# A nanobody against a cupin domain, residue by residue

The target is a cupin type-2 domain-containing protein, and the sequence used here may be just one domain of it. The nanobody's site lies across several β-strands and their adjoining loops, where hydrophobic side chains sit among polar and charged ones. All structures and binding outcomes described here come from computation, and none has been measured.

Target sequence: MEIMKEKLSDAIKIQEKSIVSRQIIKKPSGNITLFAFDKDESLTEHTSPYEALVQIVKGRMTVTIGGNTFQVEEGEIILLPPNIPHGLVALEQTVMLLTMIK

Starting nanobody: QVQLQESGGGLVQPGGSLRLSCAASGFTFSDYSMSWVRQAPGEGREWVSGIKAGGDNTDYADSVKGRFTIARDNVKNTLYLLMDSLKSDDTAVYYCAKALGKLRSTDLDFLDSWGQGTQVTVSS

This is the structural model for those sequences.
């Protein structure tokens, strides 16, 4: 594994009408993944057995957790608890970093 | 309830071809990216190929690139994998898997529904 230093907003490009991801770290104990959402793209409501941390690097996202809705903006985080349904919708072009602890 | 049912596996000689199908129901198929994932005996699961919801953006693992073709029919709610030039290393159970929306990722952690799998055996 090489040493690398990147500005997160430059490390992934927004693609029209899609969501793309780039795996930063992947290990059995967890992963760190960068996501780029075009406006209005979503990760549909689902559950995960793992805790996850969402950091908004750029843009703005609506996060629904257990029926409650939150807006998460640039520089903010939100914790996704395990086994609670959640979904994410980009309110504008958004880059987010997801850390999943297993 | 999401249901994914693979078919089309079987025994084939090296150099042969197979076409796998995956019938999808219980969700709006055209809203989701889909993947094929395989598991060889005694090994972990390996992402093989993925296709975006619209069908026009595909990607492949290096080990199958140029030999396998992924496709989808959003009218029939069916995902396909055309496998050409099969090798013994391709022997595995092949799974159809649903992504978390229009996500384009090779990471299995972002696949939330899986079929039962279909066995592909390549042997002389």
């Amino acid at each position: 594994m090489e040493i690398m230093k990147e500005k997160l907003s430059d490390a992934i490009k927004i693609q029209e009408k899609s969501i793309v991801s780039r795996q930063i770290i992947k290990k059995p104990s967890g992963n760190i993944t960068l996501f780029a959402f075009d406006k209005d793209e979503s990760l549909t409501e689902h559950t995960s057995p793992y805790e996850a941390l969402v950091q908004i690097v750029k843009g703005r996202m609506t996060v629904t957790i257990g029926g409650n809705t939150f807006q998460v903006e640039e520089g903010e985080i939100i914790l996704l608890p395990p086994n609670i349904p959640h979904g994410l919708v980009a309110l504008e072009q958004t880059v987010m970093l997801l850390t999943m602890i297993k | 309830q999401v249901q994914l049912q693979e078919s089309g596996g079987g025994l084939v000689q090296p150099g042969g071809s197979l076409r796998l199908s995956c019938a999808a129901s219980g969700f709006t198929f055209s809203d989701y990216s889909m993947s094929w994932v395989r598991q060889a005996p005694g090994e972990g699961r390996e992402w093989v190929s993925g296709i975006k919801a619209g069908g026009d953006n595909t990607d492949y693992a290096d080990s199958v690139k140029g030999r396998f073709t992924i496709a989808r029919d959003n009218v029939k709610n069916t995902l396909y994998l055309l496998m050409d030039s099969l090798k013994s290393d391709d022997t595995a159970v092949y799974y159809c898997a649903k992504a978390l929306g229009k996500l384009r990722s090779t990471d299995l952690d972002f696949l939330d529904s899986w079929g039962q799998g279909t066995q592909v055996t390549v042997s002389s």

Numbering runs sequentially along each chain and follows no antibody scheme. In the starting model, CDR3 makes most of the contacts. Its Leu100, Leu103 and Phe110 rest on a surface that includes the target's Ile19, Phe35, Leu43 and Leu98, while its Asp107 and Asp109 pair with target Lys26 and Lys102, respectively. Tyr32 in CDR1 lies against target Thr44, and Lys52 in CDR2 hydrogen-bonds to target Gln15.

Each round makes one replacement in the reference, the best design up to that point, and is judged against it.

## The target's Glu41 and Thr44

Round 1 makes the replacement Lys102→Arg in the nanobody's CDR3, and it comes out ahead in the prediction. The lysine only grazes target Lys17, Ile19, Glu41 and Ser42, whereas the arginine forms a salt bridge with Glu41. The charge is unchanged, so the gain may come from the longer reach of the guanidinium group and its good geometric match to a carboxylate. Binder Tyr32 loses its packing against target Thr44. Arg102 is carried forward.

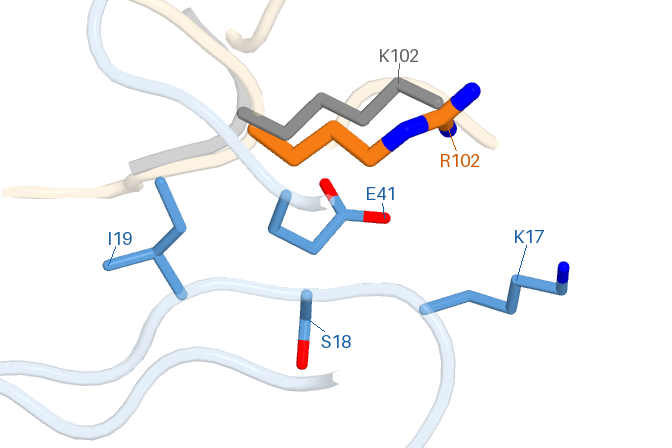
Lys102→Arg near target Lys17, Ser18, Ile19 and Glu41, with the old side chain in gray, the new one in orange and target residues in blue. The close-ups each come from a single predicted structure, whose polar contacts are dashed; the text goes by what most predictions agree on, which may be fewer bonds.

In round 2, Tyr32→Phe in CDR1 is predicted to weaken binding. In the reference, the tyrosine hydrogen-bonds to target Thr44, and phenylalanine is the same ring without the hydroxyl. Losing that bond is a plausible cause, but the variant cannot be placed reliably on the target, so its contacts are unknown. Tyr32 stays.

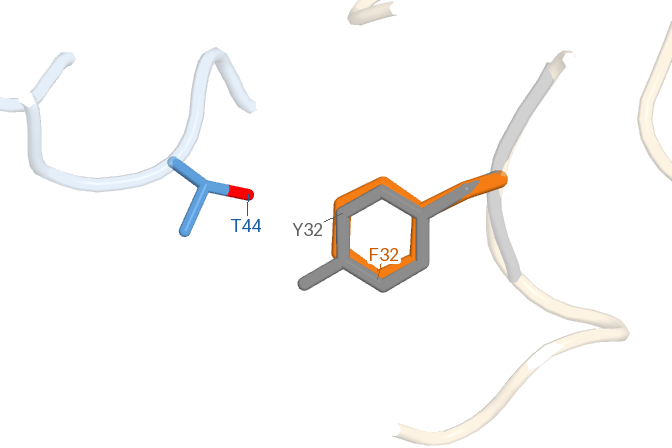
Tyr32→Phe beside target Thr44, with the variant laid onto the earlier design's pose.

## CDR3 along the target's Ser21, Gln23 and Lys26

Round 3 tries Asp107→Asn in CDR3, which is predicted to strengthen binding greatly. The aspartate's salt bridge with target Lys26 gives way to a hydrogen bond from the asparagine to target Gln23, and binder Phe110 picks up packing against target Thr33. An amide can both donate and accept hydrogen bonds, and it costs less to take out of water than a carboxylate, which may outweigh the lost ion pair. This variant becomes the reference.

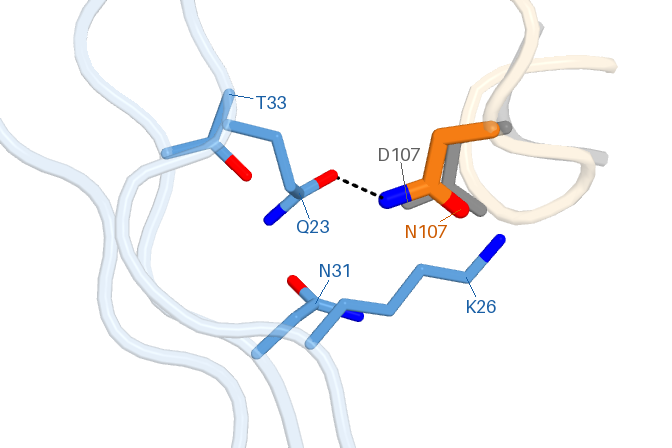
Asp107→Asn among target Gln23, Lys26, Asn31 and Thr33.

Next door, Thr106→Ser in round 4 leaves predicted binding about where it was. Both side chains merely brush target Lys26, so the methyl group that distinguishes them seems to do little at the interface. The reference keeps Thr106.

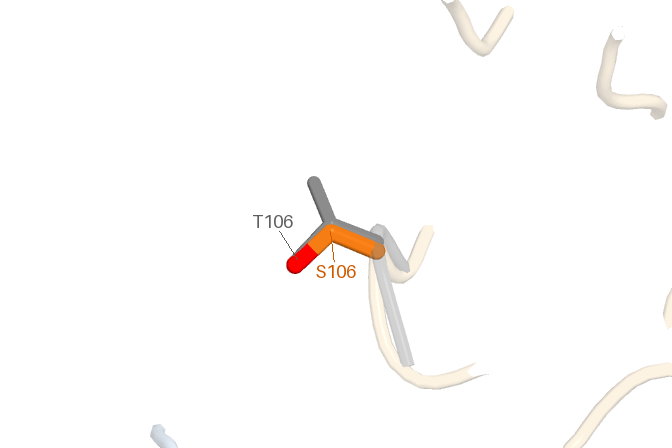
Thr106→Ser, with no target residue close enough to be drawn.

With Arg104→Val, also in CDR3, round 5 comes out far ahead in the prediction. Neither residue has much direct contact: the arginine skims target Ile19, and the valine skims target Ser21. Elsewhere, however, binder Arg102 gains a backbone-to-backbone hydrogen bond with target Ile19, and binder Lys52 settles against target Ser18. The benefit is probably indirect. A short, β-branched residue favors an extended backbone and may help the loop lie along the target strand, and removing a bulky, charged side chain could also contribute. Val104 joins Arg102 and Asn107 in the reference.

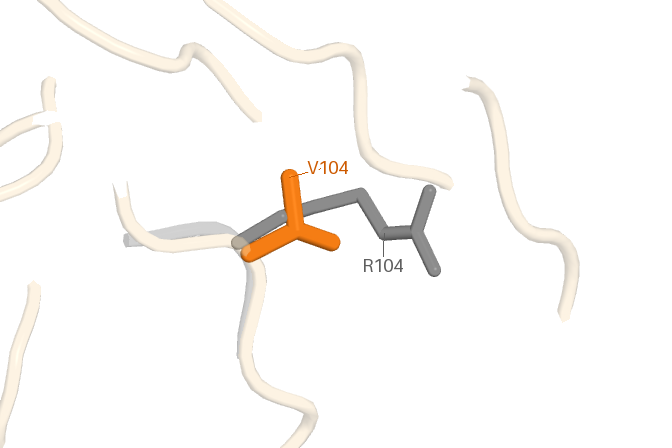
Arg104→Val, with no target residue near enough to appear.

Round 6 applies Thr106→Ser to this new reference, and the two come out level in the prediction. Either residue again makes only glancing contact with target Lys26. Binder Asn107 loses the packing it now has against target Gln23, at no evident cost. Thr106 remains.

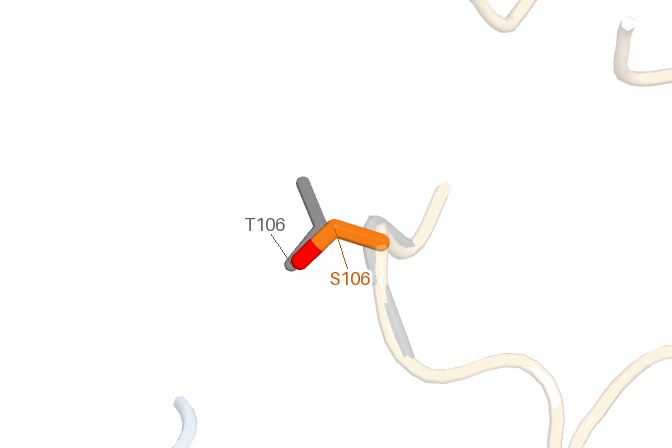
Thr106→Ser in round 6, with no target residue within drawing range.

## Around the target's Leu43, Thr44 and His46

Round 7 introduces Leu100→Ser in CDR3 and is predicted to weaken binding sharply. The leucine nestles against target Leu43 and His46 while its backbone pairs with that of target Thr44. Serine keeps the pairing and adds another hydrogen bond to Thr44, but gives up the packing. Binder Arg102 also stops packing against target Glu41, and binder Asn107 leaves target Gln23 to hydrogen-bond with Asn31. The new polar contacts apparently cannot make up for the lost hydrophobic fit, and Leu100 is retained.

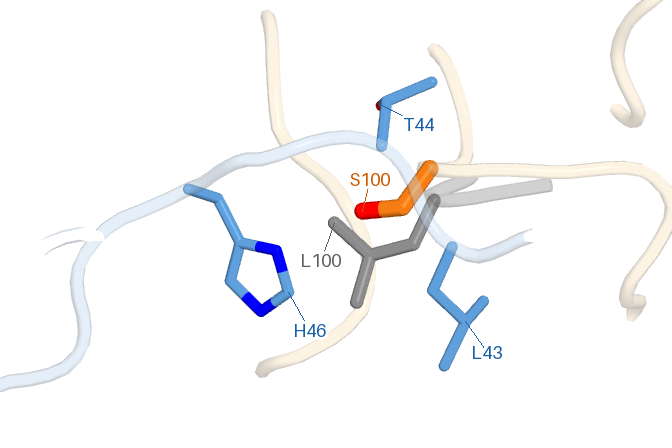
Leu100→Ser against target Leu43, Thr44 and His46.

Tyr32→Gly, in round 8, falls far behind in the prediction. The tyrosine leans on target Thr44, whereas glycine makes no lasting contact. CDR3 is affected too: Leu100 loses its backbone bond to target Thr44, Arg102 loses packing with target Glu41, and Leu103 exchanges target Val20 for Leu43. This suggests that the CDR1 ring helps hold CDR3 in position, though glycine's flexibility may play a part. The tyrosine is kept.

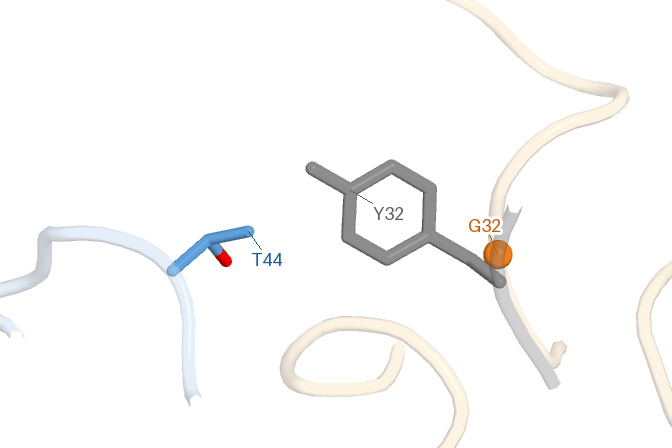
Tyr32→Gly next to target Thr44.

Round 9 tests Leu100→Ile, and predicted binding is much weaker. Isoleucine preserves the packing with target Leu43 and His46 and the backbone pairing with Thr44, and both it and binder Tyr32 gain a hydrogen bond to that threonine. Only the packing of binder Arg102 against target Glu41 disappears, so the contacts hardly explain so large a drop. Branching closer to the backbone may fit poorly here. The reference is unchanged.

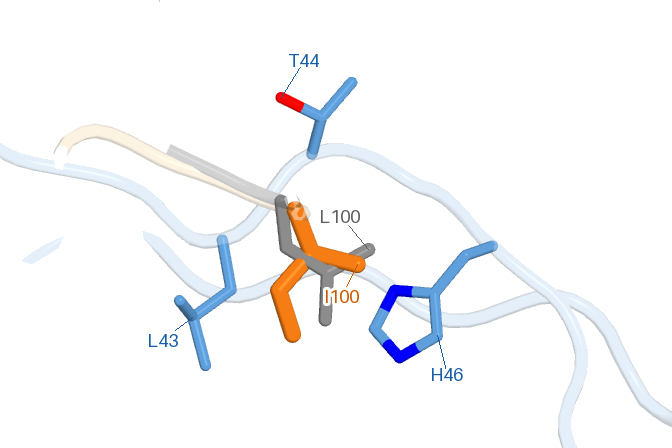
Leu100→Ile with target Leu43, Thr44 and His46.

In round 10, Asp112→Asn near the end of CDR3 makes no appreciable difference to the prediction. The aspartate sits at the fringe of target Thr44 and His46, and the asparagine does likewise while also grazing target Glu45. The charge seems to matter little at such a peripheral position, and Asp112 stays.

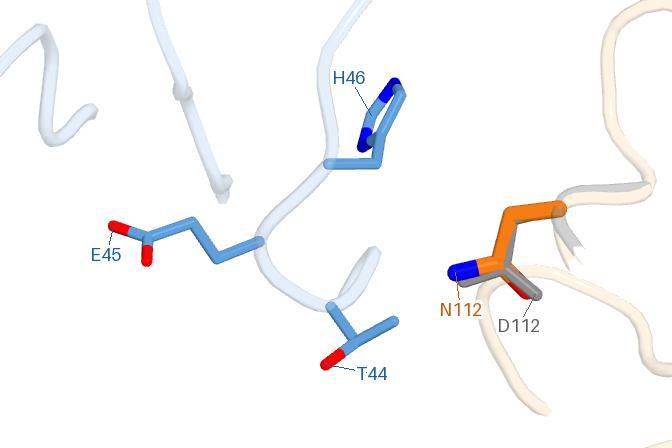
Asp112→Asn near target Thr44, Glu45 and His46.

Leu100→Gln follows in round 11 and comes out far behind in the prediction. Glutamine retains the leucine's contacts with target Leu43, Thr44 and His46 and adds hydrogen bonds to the latter two, while binder Tyr32 also gains one to Thr44. These contacts do not account for the result. Perhaps stripping water from an amide beside Leu43 costs more than the new bonds repay. The reference keeps its leucine.

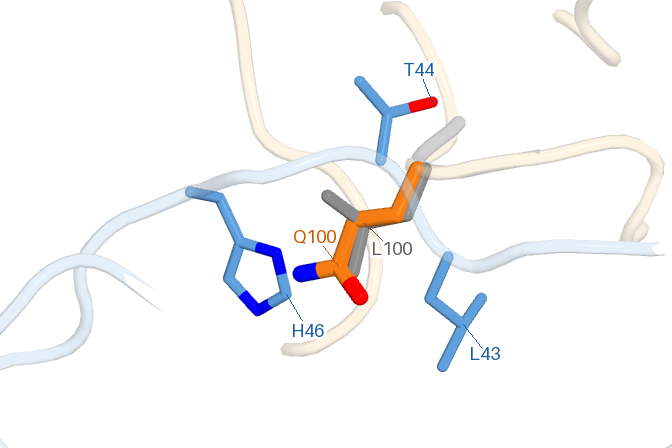
Leu100→Gln alongside target Leu43, Thr44 and His46.

## The target's Phe35 patch and the surrounding CDR3 contacts

Round 12 makes the CDR3 replacement Phe110→Tyr, which is predicted to weaken binding. The phenylalanine sits on target Thr33, Phe35 and Leu98. Tyrosine holds on to the first two and hydrogen-bonds to Thr33, but loses Leu98. Accommodating the hydroxyl may draw the ring away from the nonpolar part of this patch. Phe110 remains in place.

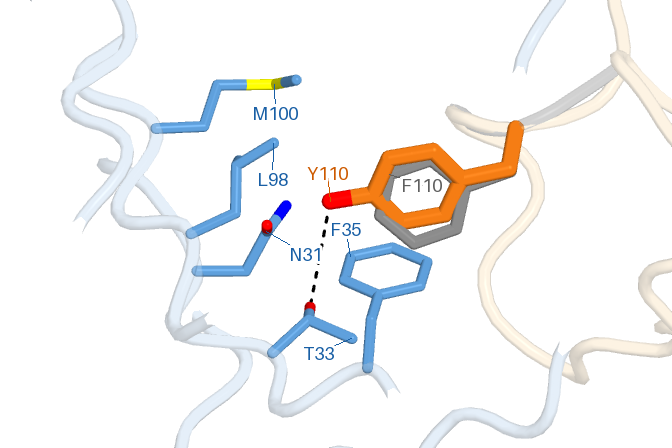
Phe110→Tyr among target Asn31, Thr33, Phe35, Leu98 and Met100.

The binder's Arg102→Phe puts round 13 far behind in the prediction. The arginine lies against target Glu41, forms a salt bridge with it and pairs its backbone with that of target Ile19. The variant's placement is too uncertain to read contacts from. A rigid, uncharged ring cannot pair with a carboxylate and probably suits this polar spot poorly. Arg102 is retained.

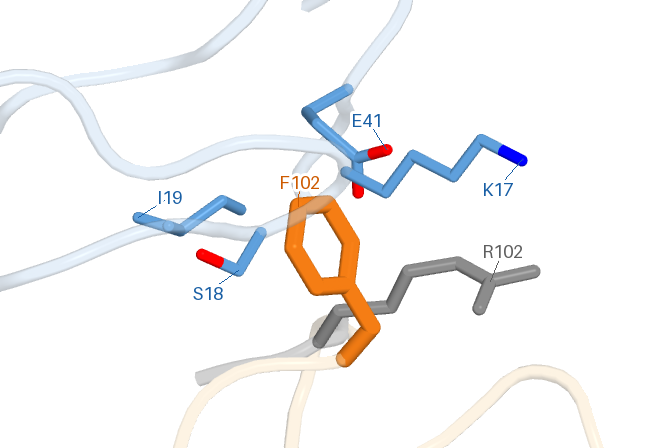
Arg102→Phe near target Lys17, Ser18, Ile19 and Glu41, with the variant laid onto the earlier design's pose.

Round 14, Phe110→Trp, is roughly even with the reference in the prediction. The indole covers target Thr33, Phe35 and Leu98, as the phenyl ring does, and extends to Met100. Meanwhile, binder Leu103 loses packing with target Val20 and Ser21, as does binder Asn107 with target Gln23. The patch appears to accept a larger ring, with the gain perhaps offset by those losses. The reference keeps Phe110.

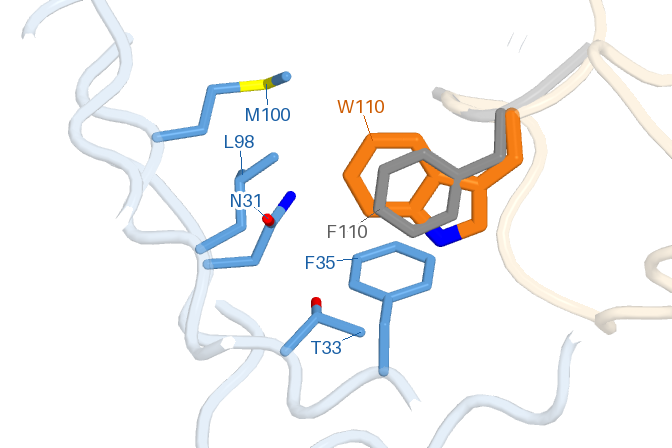
Phe110→Trp among target Asn31, Thr33, Phe35, Leu98 and Met100.

In round 15, Leu100→Phe is predicted to weaken binding greatly. The ring still meets target Leu43 and His46, and the backbone pairing with Thr44 persists, with an extra hydrogen bond. Farther off, binder Arg102 loses its backbone bond to target Ile19, binder Asn107 loses packing with target Gln23, and binder Lys52 trades packing against target Ser18 for a hydrogen bond to Gln15. The added bulk may shift the rest of the interface. Leu100 stays.

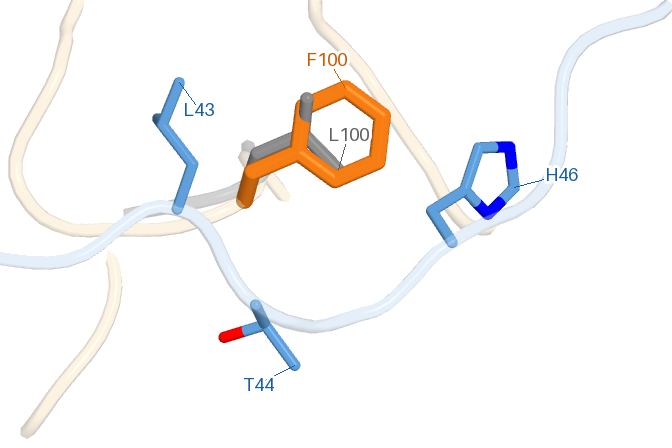
Leu100→Phe beside target Leu43, Thr44 and His46.

Round 16 makes the binder replacement Arg102→Lys, and predicted binding is essentially unchanged. Lysine gives up the salt bridge and packing with target Glu41, but keeps the backbone pairing with target Ile19 and adds a backbone hydrogen bond to target Ser18. Binder Lys52 no longer rests against that serine. Arginine's advantage in round 1 thus seems to depend on context: with the backbone now paired to Ile19, the salt bridge may matter less. Arg102 stays in the reference.

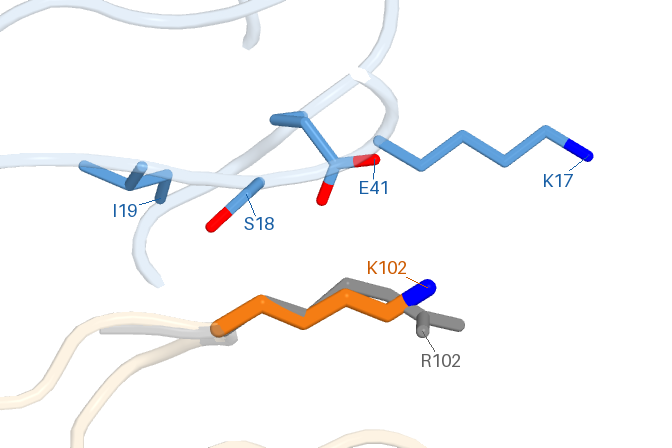
Arg102→Lys near target Lys17, Ser18, Ile19 and Glu41.

## The interface as a whole

The best design of the series is the one from round 5, carrying Lys102→Arg, Arg104→Val and Asp107→Asn. It comes out far ahead of the starting nanobody in the prediction, and its interface is modelled with confidence.

Final nanobody: QVQLQESGGGLVQPGGSLRLSCAASGFTFSDYSMSWVRQAPGEGREWVSGIKAGGDNTDYADSVKGRFTIARDNVKNTLYLLMDSLKSDDTAVYYCAKALGRLVSTNLDFLDSWGQGTQVTVSS

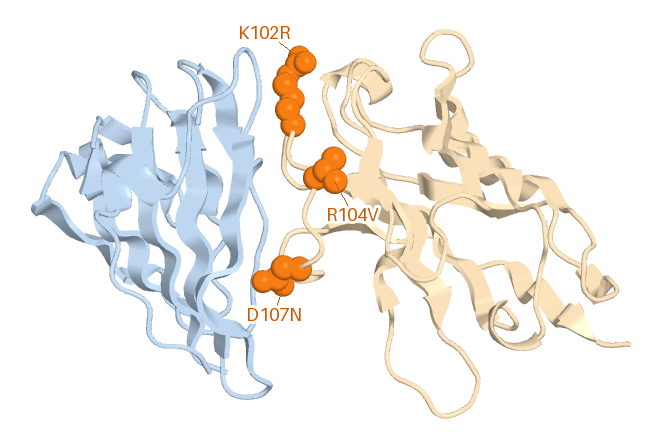
The final complex, with the target in pale blue, the binder in pale orange and the side chains that differ from the start as orange spheres.

The predictions favor a binder whose CDR3 combines well-fitted hydrophobic side chains with backbone hydrogen bonds to target Ile19 and Thr44. Binder position 100 calls for leucine against target Leu43 and His46, since smaller, β-branched, polar and aromatic alternatives all fall far behind. Position 110 takes phenylalanine or tryptophan on the Phe35 patch, and position 32 prefers tyrosine beside target Thr44. Binder Leu103 covers target Ile19, Val20, Ser21 and Phe35, binder Asp109 meets target Asn31, Met100 and Lys102, and binder Lys52 engages target Ser18, although no round tests these three.

Around that core, the predictions favor a long, positive side chain at binder position 102, valine over arginine at 104 and a neutral amide over a carboxylate at 107. Positions 106 and 112 tolerate the conservative replacements tried. The changes to avoid are trimming Tyr32, putting phenylalanine at 102, and giving up nonpolar fit at 100 or 110 in exchange for extra hydrogen bonds.